# Swapping residues in an antibody against a phage-related protein

The target is a phage-related protein from Xanthomonadaceae.

Target sequence: MRLRLLTSGQWQVAALIDDRDRCEVLEALNALAANKQTEATAAGFRVWWEQIPAEGPRQLSDAVYHRVDAKNEIYEFCKRAHRVLCFEAGGRLIVCSHVMPKGTQKTPKKEVERAVKLKKEYERALVNGGVEIVEDDE

Starting antibody Fv, with H: marking heavy-chain and L: light-chain residues, each chain numbered sequentially, and target residues named as such: VH: QVQLVQSGAEVKKPGASVKVSCKASGYNIKYAPIHWVRQAPGQRPEWMGWIYVLTGLIKYSQKFQDRVNLTRDTSASTVFMELINLRFEDTAIYYCIRSPNKDPWGQGTLVTVSS VL: EIVLTQSPLSLPVTLGQPASISCRSSQDLVDSDGTQLLNWFQQRPGQSPRRLIYKAKNRSSGVPDRFSGSGSGTDFTLRISRVEAEDIGVYYCMQGLQAEKTFGQGTRLEIK

In silico complex, binder last:
Amino acid sequence: MRLRLLTSGQWQVAALIDDRDRCEVLEALNALAANKQTEATAAGFRVWWEQIPAEGPRQLSDAVYHRVDAKNEIYEFCKRAHRVLCFEAGGRLIVCSHVMPKGTQKTPKKEVERAVKLKKEYERALVNGGVEIVEDDE
Amino acid sequence: QVQLVQSGAEVKKPGASVKVSCKASGYNIKYAPIHWVRQAPGQRPEWMGWIYVLTGLIKYSQKFQDRVNLTRDTSASTVFMELINLRFEDTAIYYCIRSPNKDPWGQGTLVTVSS
Amino acid sequence: EIVLTQSPLSLPVTLGQPASISCRSSQDLVDSDGTQLLNWFQQRPGQSPRRLIYKAKNRSSGVPDRFSGSGSGTDFTLRISRVEAEDIGVYYCMQGLQAEKTFGQGTRLEIK
């Protein structure tokens, strides 16, 4: 399993690189950055990730970062009209599942299930010693 | 280029321990696991375990779990494999490998156990 | 534990002739995405192993096209279309499906 490094700091934030060598989260963030109505949202996620304290993202306010599924410990970053679903992967690593528009107060069950599926795939790859993080220079 | 450079050959007595280093260059050692494999003369390679430098997570082979210890020094871009209570059958070349690429291997470290 | 059994263990060949090495797994090596997690390594005398084939069929960078991998499930084959003197050495299959990585016994390729 390959992950694209999105932001480096005291914590690392990464997202899946798929079988076609694409990173959906990075593409979504780039699309937000290219639109004047959403460019501040894209920049804001990256600023938050750069500023995650050593103690972790749970030190951020609940308005910024909160749990959306207790059973599987799925979290989201929420800024303006967008959410980034993610999980804490251990070792000061956050893995992002996908970016979605904020249509309702609650994150839809299907979006949570998608993030849970990725988390389970990550956990299998981790046990096999087969997870790699790819930097932009690679 | 990606390189894994290991410490030099060692000669040990039975019951001693050995610590082999593996220094990475050309990439950030935090971002891929390091696997350890040994090969005794004329034998198939044996997987010993892996370490993720970023997380500190470790998995040992069932055969070696009671005698092997994997550690990291992130600031030195180095991982270490320690094998304790050495036996004559531990005479082998020990390799570190960047996974999942499986290439290049480290150059290997010959550990000879003799009385 | 996945056991890999290679055949033959010793393979004398004539230069320029084809060679074929078999690897049988005690378990199916297919991953959840349909890929076959079997690798082939070449170890020349006095050298560290190098990967020739990954995911059963894919040649590693810099590996000559005379090397090819085939098979699925439990039965896999490494083929050399025309053996050259530099191909002398030991060939190992390895499974990457389970966390406990295992190797075959090796096949020694020798010139007749």
């Amino acid at each position: 399993m390959r992950l694209r490094l999105l932001t480096s700091g005291q914590w690392q934030v990464a997202a899946l690189i798929d079988d076609r060598d694409r990173c959906e989260v990075l593409e979504a963030l780039n699309a937000l950055a290219a639109n004047k109505q959403t460019e501040a949202t894209a920049a804001g996620f990256r600023v938050w990730w750069e500023q995650i304290p050593a103690e972790g993202p749970r030190q951020l306010s609940d308005a910024v970062y909160h749990r959306v599924d207790a059973k599987n410990e799925i979290y989201e970053f929420c800024k303006r009209a967008h959410r980034v679903l993610c999980f804490e992967a251990g070792g000061r690593l956050i893995v992002c599942s996908h970016v979605m528009p904020k249509g309702t107060q609650k994150t839809p069950k299907k979006e949570v299930e998608r993030a849970v599926k990725l988390k389970k795939e990550y956990e299998r790859a981790l046990v096999n010693g087969g997870v790699e993080i790819v930097e932009d220079d690679e | 280029q990606v390189q894994l450079v290991q410490s030099g050959a060692e000669v040990k007595k039975p019951g001693a321990s050995v610590k082999v280093s593996c220094k990475a260059s050309g990439y950030n050692i935090k971002y891929a696991p390091i696997h350890w494999v040994r090969q005794a003369p004329g034998q198939r390679p044996e997987w010993m375990g892996w370490i993720y430098v970023l997380t500190g997570l470790i998995k040992y082979s069932q055969k070696f779990q009671d005698r092997v210890n994997l550690t990291r020094d992130t600031s030195a871009s180095t991982v270490f494999m320690e094998l304790i209570n050495l036996r004559f059958e531990d005479t082998a070349i020990y390799y570190c490998i960047r996974s999942p690429n499986k290439d290049p291997w480290g150059q290997g470290t010959l550990v000879t156990v003799s009385s | 534990e996945i056991v890999l059994t290679q055949s033959p263990l010793s393979l004398p060949v004539t230069l320029g002739q084809p060679a074929s090495i078999s690897c049988r797994s005690s378990q199916d090596l297919v991953d959840s995405d349909g890929t076959q997690l079997l690798n082939w390594f070449q170890q020349r005398p006095g050298q560290s192993p190098r990967r020739l084939i990954y995911k059963a069929k894919n040649r590693s960078s810099g590996v000559p096209d005379r090397f090819s991998g085939s098979g699925s499930g439990t039965d896999f084959t490494l083929r050399i279309s025309r053996v050259e003197a530099e191909d002398i050495g030991v060939y190992y299959c390895m499974q990457g499906l389970q966390a406990e990585k295992t190797f075959g016994q090796g096949t020694r390729l020798e010139i007749k």

Every structure and binding effect described here is a computer prediction; none has been measured in a laboratory.

## CDR-H1 and CDR-H3

In CDR-H1, H:Y31 lies against target L5, I133 and E135, and its backbone pairs with the backbone of I133. The first mutant carries H:Y31F, which removes only the ring's hydroxyl. Does the interface notice?

Result: the swap is predicted to be neutral, so the baseline stays as it was. F31 keeps the old contacts and the backbone pairing, and also reaches target Q12. The tyrosine's hydroxyl had no recorded hydrogen bond to the target, which probably explains why losing it costs so little.

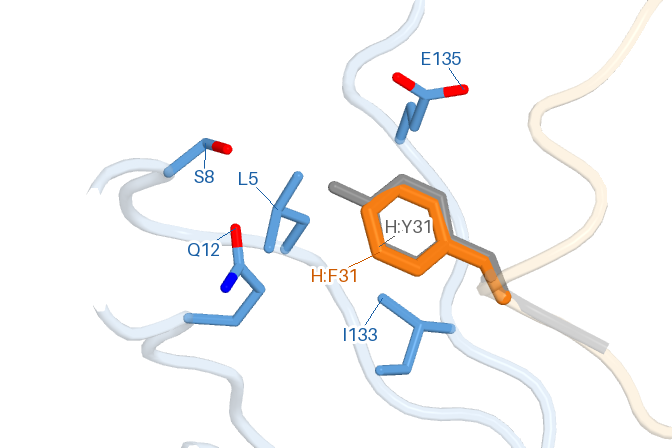
Close-up of H:Y31F with target L5, S8, Q12, I133 and E135; the old side chain is gray, the new one orange and the target's residues blue. In every panel, a dashed line is a polar contact in that particular model; a bond that most other predictions lack is treated as absent in the text.

H:P100, in CDR-H3, rests against target E132. The next mutant has H:P100K, placing a positive charge near an acidic residue. Is that an attraction worth having?

Result: this mutant is far less likely to bind, by the model, and the swap is dropped. The lysine has no reliably predicted position, so no new contact can be credited to it. Opposite charge alone evidently does not suffice; perhaps trading a compact, rigid proline for a long, flexible side chain unsettles the loop.

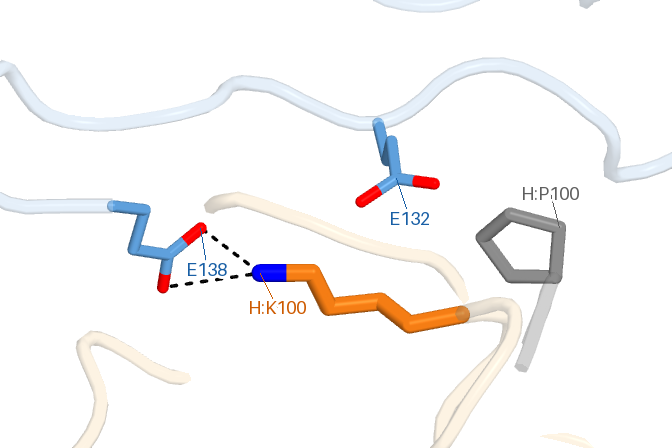
Close-up of H:P100K with target E132 and E138.

## CDR-H2 and its neighbors

Two swaps now arrive together. H:T55R changes a CDR-H2 threonine that touches target G90 and G91. H:S99E changes a CDR-H3 serine whose side chain hydrogen-bonds to the backbone of target G129. Can two longer, charged side chains find better partners?

Result: the pair is predicted to weaken binding, and the baseline is kept. R55 does find partners: it hydrogen-bonds to target Y122 and to the backbone of A89 and G90, and lies against G90 and L126. E99 gives up the serine's hydrogen bond and sits against G130, while H:W50 loses some of its contacts. A second negative charge near target E132 may be unwelcome, but this mutant cannot separate the two swaps.

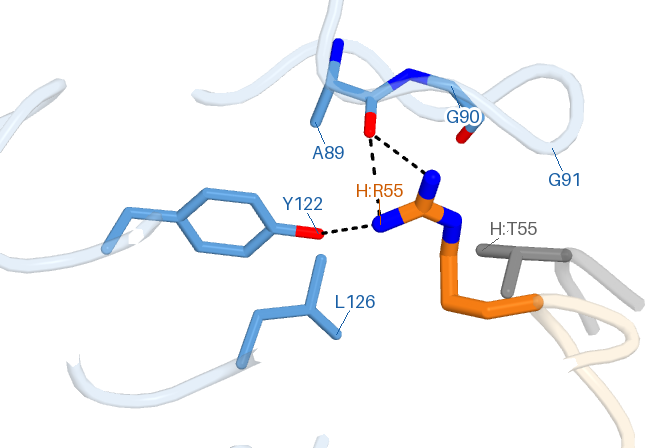
Close-up of H:T55R with target A89, G90, G91, Y122 and L126.

The following mutant combines H:P33H in CDR-H1 with H:Y52F in CDR-H2. P33 touches target G129. Y52 lies against L126, G129 and V131, and its side chain hydrogen-bonds to the backbone of L126, G130 and V131. One swap adds a polar ring; the other removes a hydroxyl that is in use. Where does the balance fall?

Result: the pair outperforms the baseline in silico, and both swaps are carried forward. H33 now hydrogen-bonds to the backbone of target L126 and V131 and lies against L126, G129 and V131. F52 keeps its contact with L126 and V131. The histidine probably makes up for some of the tyrosine's lost hydrogen bonds, though the swaps were never tested apart.

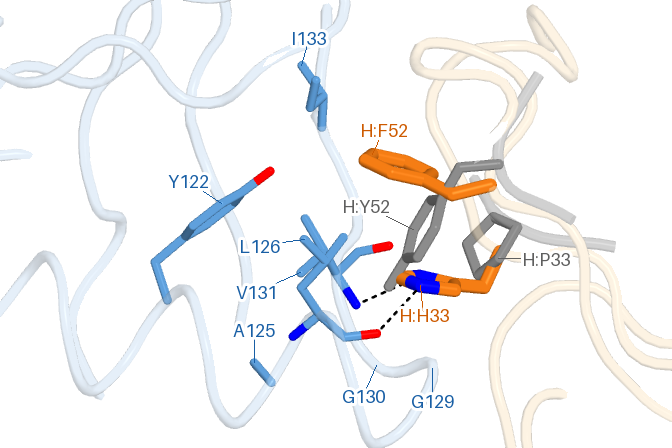
Close-up of H:P33H and H:Y52F with target Y122, A125, L126, G129, G130, V131 and I133.

From this new baseline, CDR-H2 changes at two places: H:F52R and H:L54A. F52 covers target L126 and V131, while L54 rests on L93. What happens when one greasy side chain becomes charged and the other shrinks?

Result: the double swap is predicted to be strongly deleterious, and neither change is kept. The model settles on no dependable position for either new side chain. The likely reason is the loss of nonpolar contact with target L126, V131 and L93, but the blame cannot be divided between the two positions.

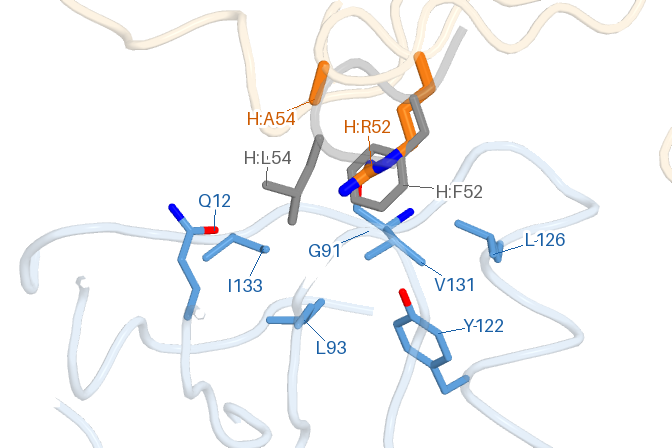
Close-up of H:F52R and H:L54A with target Q12, G91, L93, Y122, L126, V131 and I133.

## CDR-L3 and CDR-H1

On the light chain, L:A99 in CDR-L3 only grazes target V127 and N128. The mutant has L:A99P, a somewhat larger and stiffer residue. Is there anything to gain here?

Result: the swap is predicted to be harmless but no improvement, so the alanine stays. P99 makes firmer contact with target V127. That extra nonpolar contact is probably too small to matter.

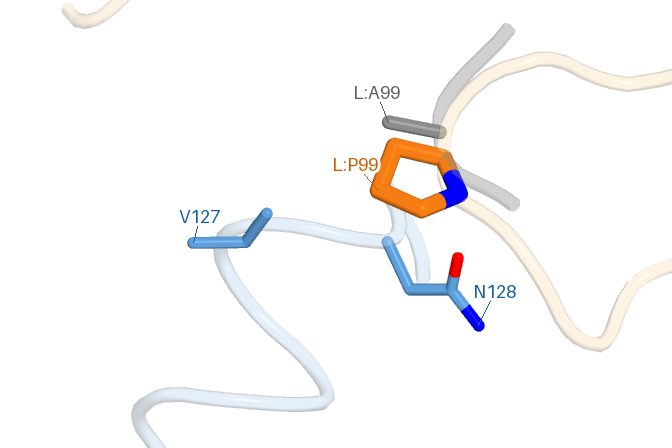
Close-up of L:A99P with target V127 and N128.

H:Y31F returns, this time on a baseline that contains H33 and F52. Y31 lies against target L5, Q12, I133 and E135, with its backbone still paired to I133. Does the changed setting alter the answer?

Result: here the swap is predicted to strengthen binding, and F31 joins the baseline. It keeps the backbone pairing and the contacts with target L5, I133 and E135, though not the one with Q12. Nearby, H:A32 gains contact with E132, while H:T55 loses contact with G91. The hydroxyl again had no recorded partner on the target, but these small shifts do not explain why removing it helps now and did not before.

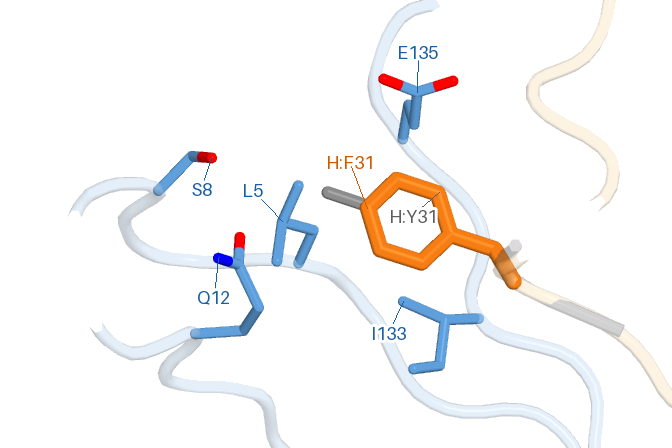
Close-up of H:Y31F with target L5, S8, Q12, I133 and E135.

## CDR-H3

H:S99 hydrogen-bonds through its side chain to the backbone of target G129. The swap H:S99A deletes that hydroxyl. How much is the hydrogen bond worth?

Result: the alanine mutant is more likely to bind, by the model, and becomes the baseline. A99 makes only light contact with target G129, V131 and E132, so the contacts do not account for the gain. One possibility is that the hydrogen bond barely repaid the cost of stripping water from the serine.

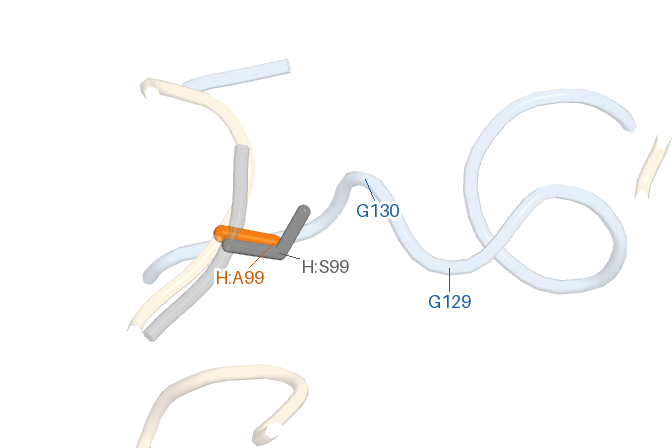
Close-up of H:S99A with target G129 and G130.

If a nonpolar residue is accepted at this position, would a bigger one do more? H:A99L tests the idea, starting from an alanine that only skims target G129, V131 and E132.

Result: the swap is predicted to be very harmful, and A99 remains. L99 does press against target G130 and E132, and a few contacts appear elsewhere. However, the backbone hydrogen bond from H:N28 to E135 disappears, as does the contact between H:A32 and E132. Leucine is probably too bulky for this spot.

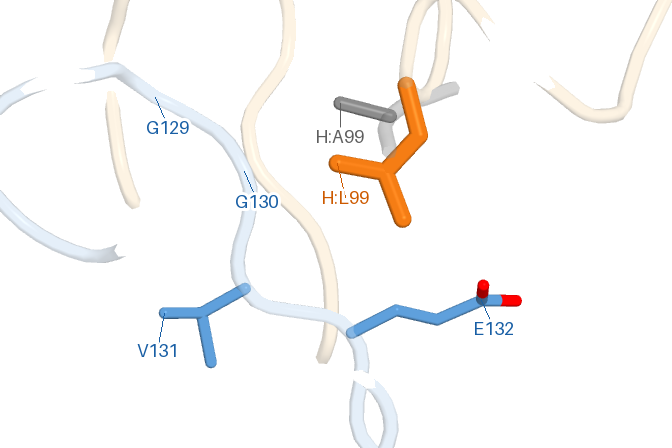
Close-up of H:A99L with target G129, G130, V131 and E132.

Next door, H:R98 forms salt bridges with target E132 and E138. The mutant carries H:R98Y, which offers an aromatic ring and a hydroxyl in place of the charge. Can a hydrogen bond stand in?

Result: the mutant underperforms in silico by a wide margin, and the arginine is kept. Y98 hydrogen-bonds to target E132, but both salt bridges are gone, and H:N28 again loses its backbone hydrogen bond to E135. An uncharged side chain most likely cannot replace a positive one facing two acids.

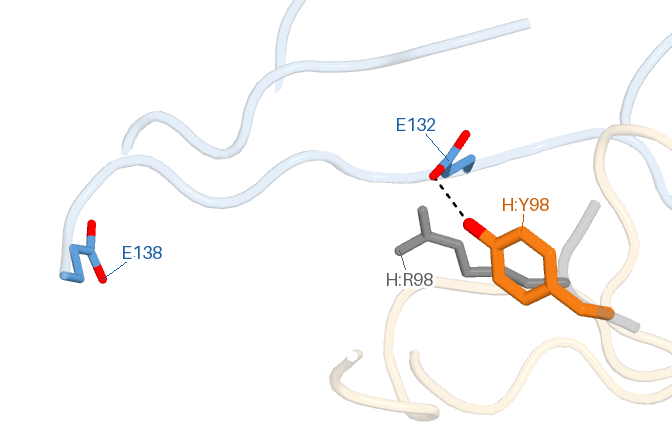
Close-up of H:R98Y with target E132 and E138.

## CDR-H2 with its flanking loops

H:L54Y and H:N101V come as a pair. L54, in CDR-H2, rests on target L93; N101, in CDR-H3, just grazes E132. Would a large ring at 54 collect more contacts?

Result: it does collect them, yet the pair is predicted to weaken binding severely, and both swaps are discarded. Y54 lies against target Q12 and G91 and hydrogen-bonds to the backbone of G91 and R92, while V101 has no lasting contact. The leucine's nonpolar contact with L93 is lost, along with H:L57's contact with L126, which may matter more than the gains. Which swap does the damage is unresolved.

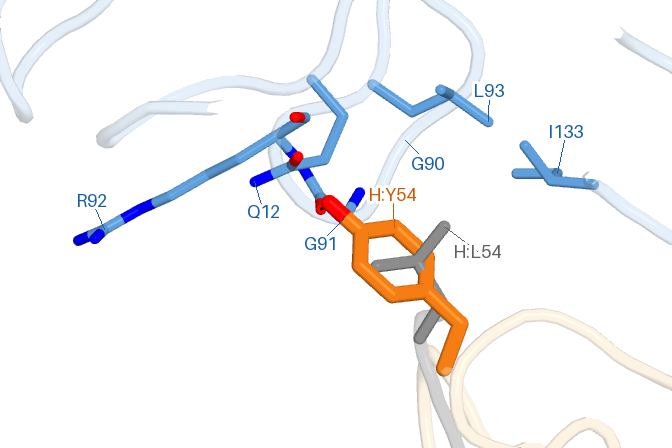
Close-up of H:L54Y with target Q12, G90, G91, R92, L93 and I133.

H:T55R comes back, now alongside H:K30A in CDR-H1 and with A99 in the baseline. K30 has no lasting contact with the target. T55 only brushes A89, G90, G91, Y122 and L126. Does the arginine fare differently in this company?

Result: the pair is predicted to be beneficial, and both swaps enter the baseline. R55 hydrogen-bonds to target Y122 and to the backbone of A89, and lies against A89, G90 and L126; A30 still touches nothing steadily. The arginine's longer, polar reach is the likelier source of the gain, but K30A was not tested alone and may contribute.

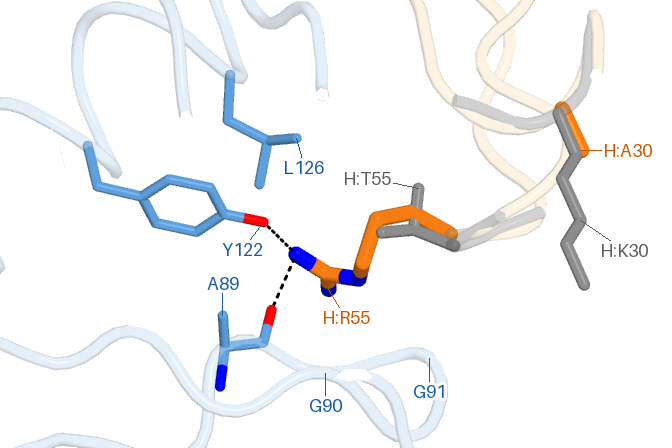
Close-up of H:T55R and H:K30A with target A89, G90, G91, Y122 and L126.

## The light-chain loops

L:Q98, in CDR-L3, lightly touches target N128. The swap L:Q98K adds a positive charge. Does N128 respond?

Result: the swap is predicted to be neutral, and the glutamine stays. K98 touches N128 just as lightly, and N128 carries no charge for the lysine to pair with.

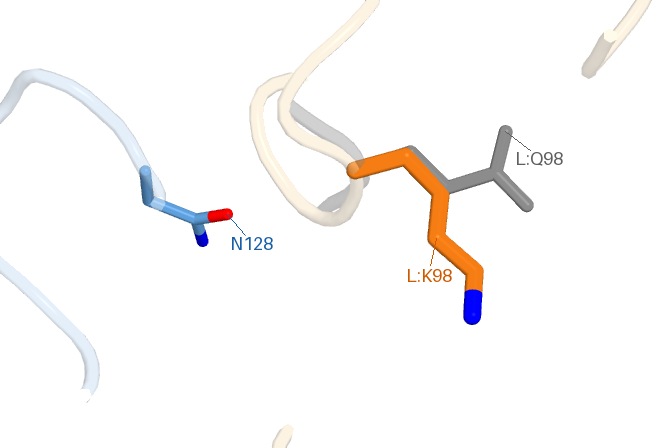
Close-up of L:Q98K with target N128.

In CDR-L1, L:S32 skims target R124. L:I32 would be larger and nonpolar, so the mutant tests L:S32I. Is more surface against an arginine useful?

Result: the model sees no real difference, and the serine is retained. I32 lies more fully against target R124, and L:G96 and L:K101 gain hydrogen bonds to N128. A nonpolar side chain probably gains little from a charged neighbor, though why the added hydrogen bonds bring no benefit is unclear.

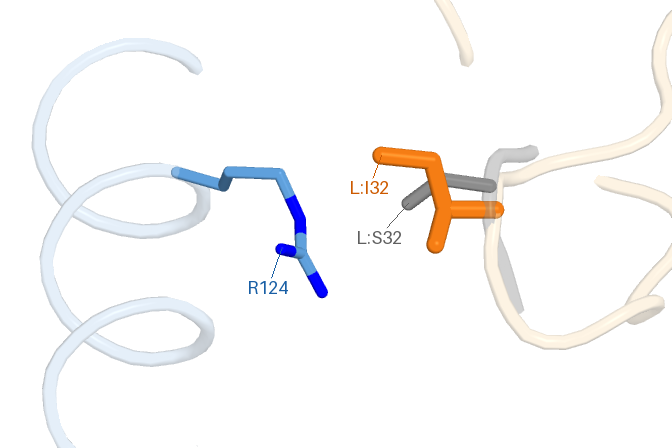
Close-up of L:S32I with target R124.

## The finished design

The best design overall carries H:K30A, H:Y31F, H:P33H, H:Y52F, H:T55R and H:S99A, with the light chain unchanged. It is predicted to bind far better than the starting antibody.

Final design: VH: QVQLVQSGAEVKKPGASVKVSCKASGYNIAFAHIHWVRQAPGQRPEWMGWIFVLRGLIKYSQKFQDRVNLTRDTSASTVFMELINLRFEDTAIYYCIRAPNKDPWGQGTLVTVSS VL: EIVLTQSPLSLPVTLGQPASISCRSSQDLVDSDGTQLLNWFQQRPGQSPRRLIYKAKNRSSGVPDRFSGSGSGTDFTLRISRVEAEDIGVYYCMQGLQAEKTFGQGTRLEIK

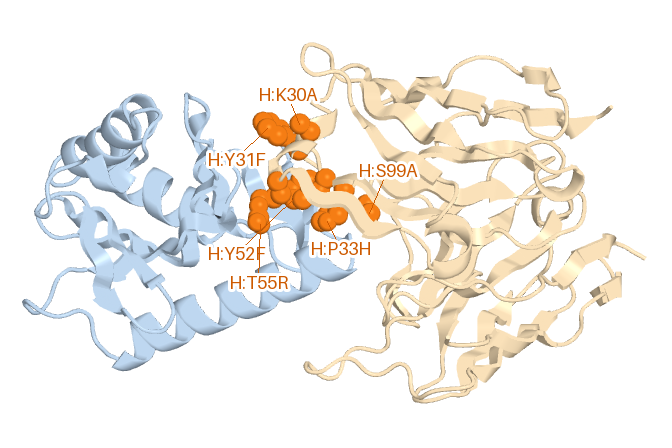
The whole final complex, with the target pale blue, the binder pale orange and the side chains that differ from the start shown as orange spheres.

## What this target wants from a binder

The predictions favor a heavy chain that carries most of the interface. At H:31 they favor an aromatic residue lying against target L5, I133 and E135; phenylalanine is neutral in one setting and better in another. Histidine at H:33 with phenylalanine at H:52 is favored as a pair, joining polar contacts with the target's backbone to nonpolar cover over L126 and V131.

Leucine at H:54, resting on target L93, looks worth keeping, although both of its replacements were tested only alongside other swaps. Arginine at H:55 can reach Y122 and the backbone of A89, but its record is mixed: worse beside S99E, better beside K30A.

In CDR-H3, the clearest need is a positive charge at H:98 facing target E132 and E138. H:99 should stay small: alanine beats serine, leucine is much worse, and glutamate is suspect. Proline at H:100 is strongly preferred to lysine, so adding positive charge near the acids is no general remedy.

The light-chain positions tested, L:32, L:98 and L:99, tolerate change without reward. Other predicted contacts, such as H:W50 and H:H35 against target G129, L:D31 with R124 and L:K55 with D19, were never swapped, so their importance remains open. Above all, the predictions advise against judging a swap by its new contacts alone: L99, Y98 and Y54 all gain some, in mutants predicted to be far worse.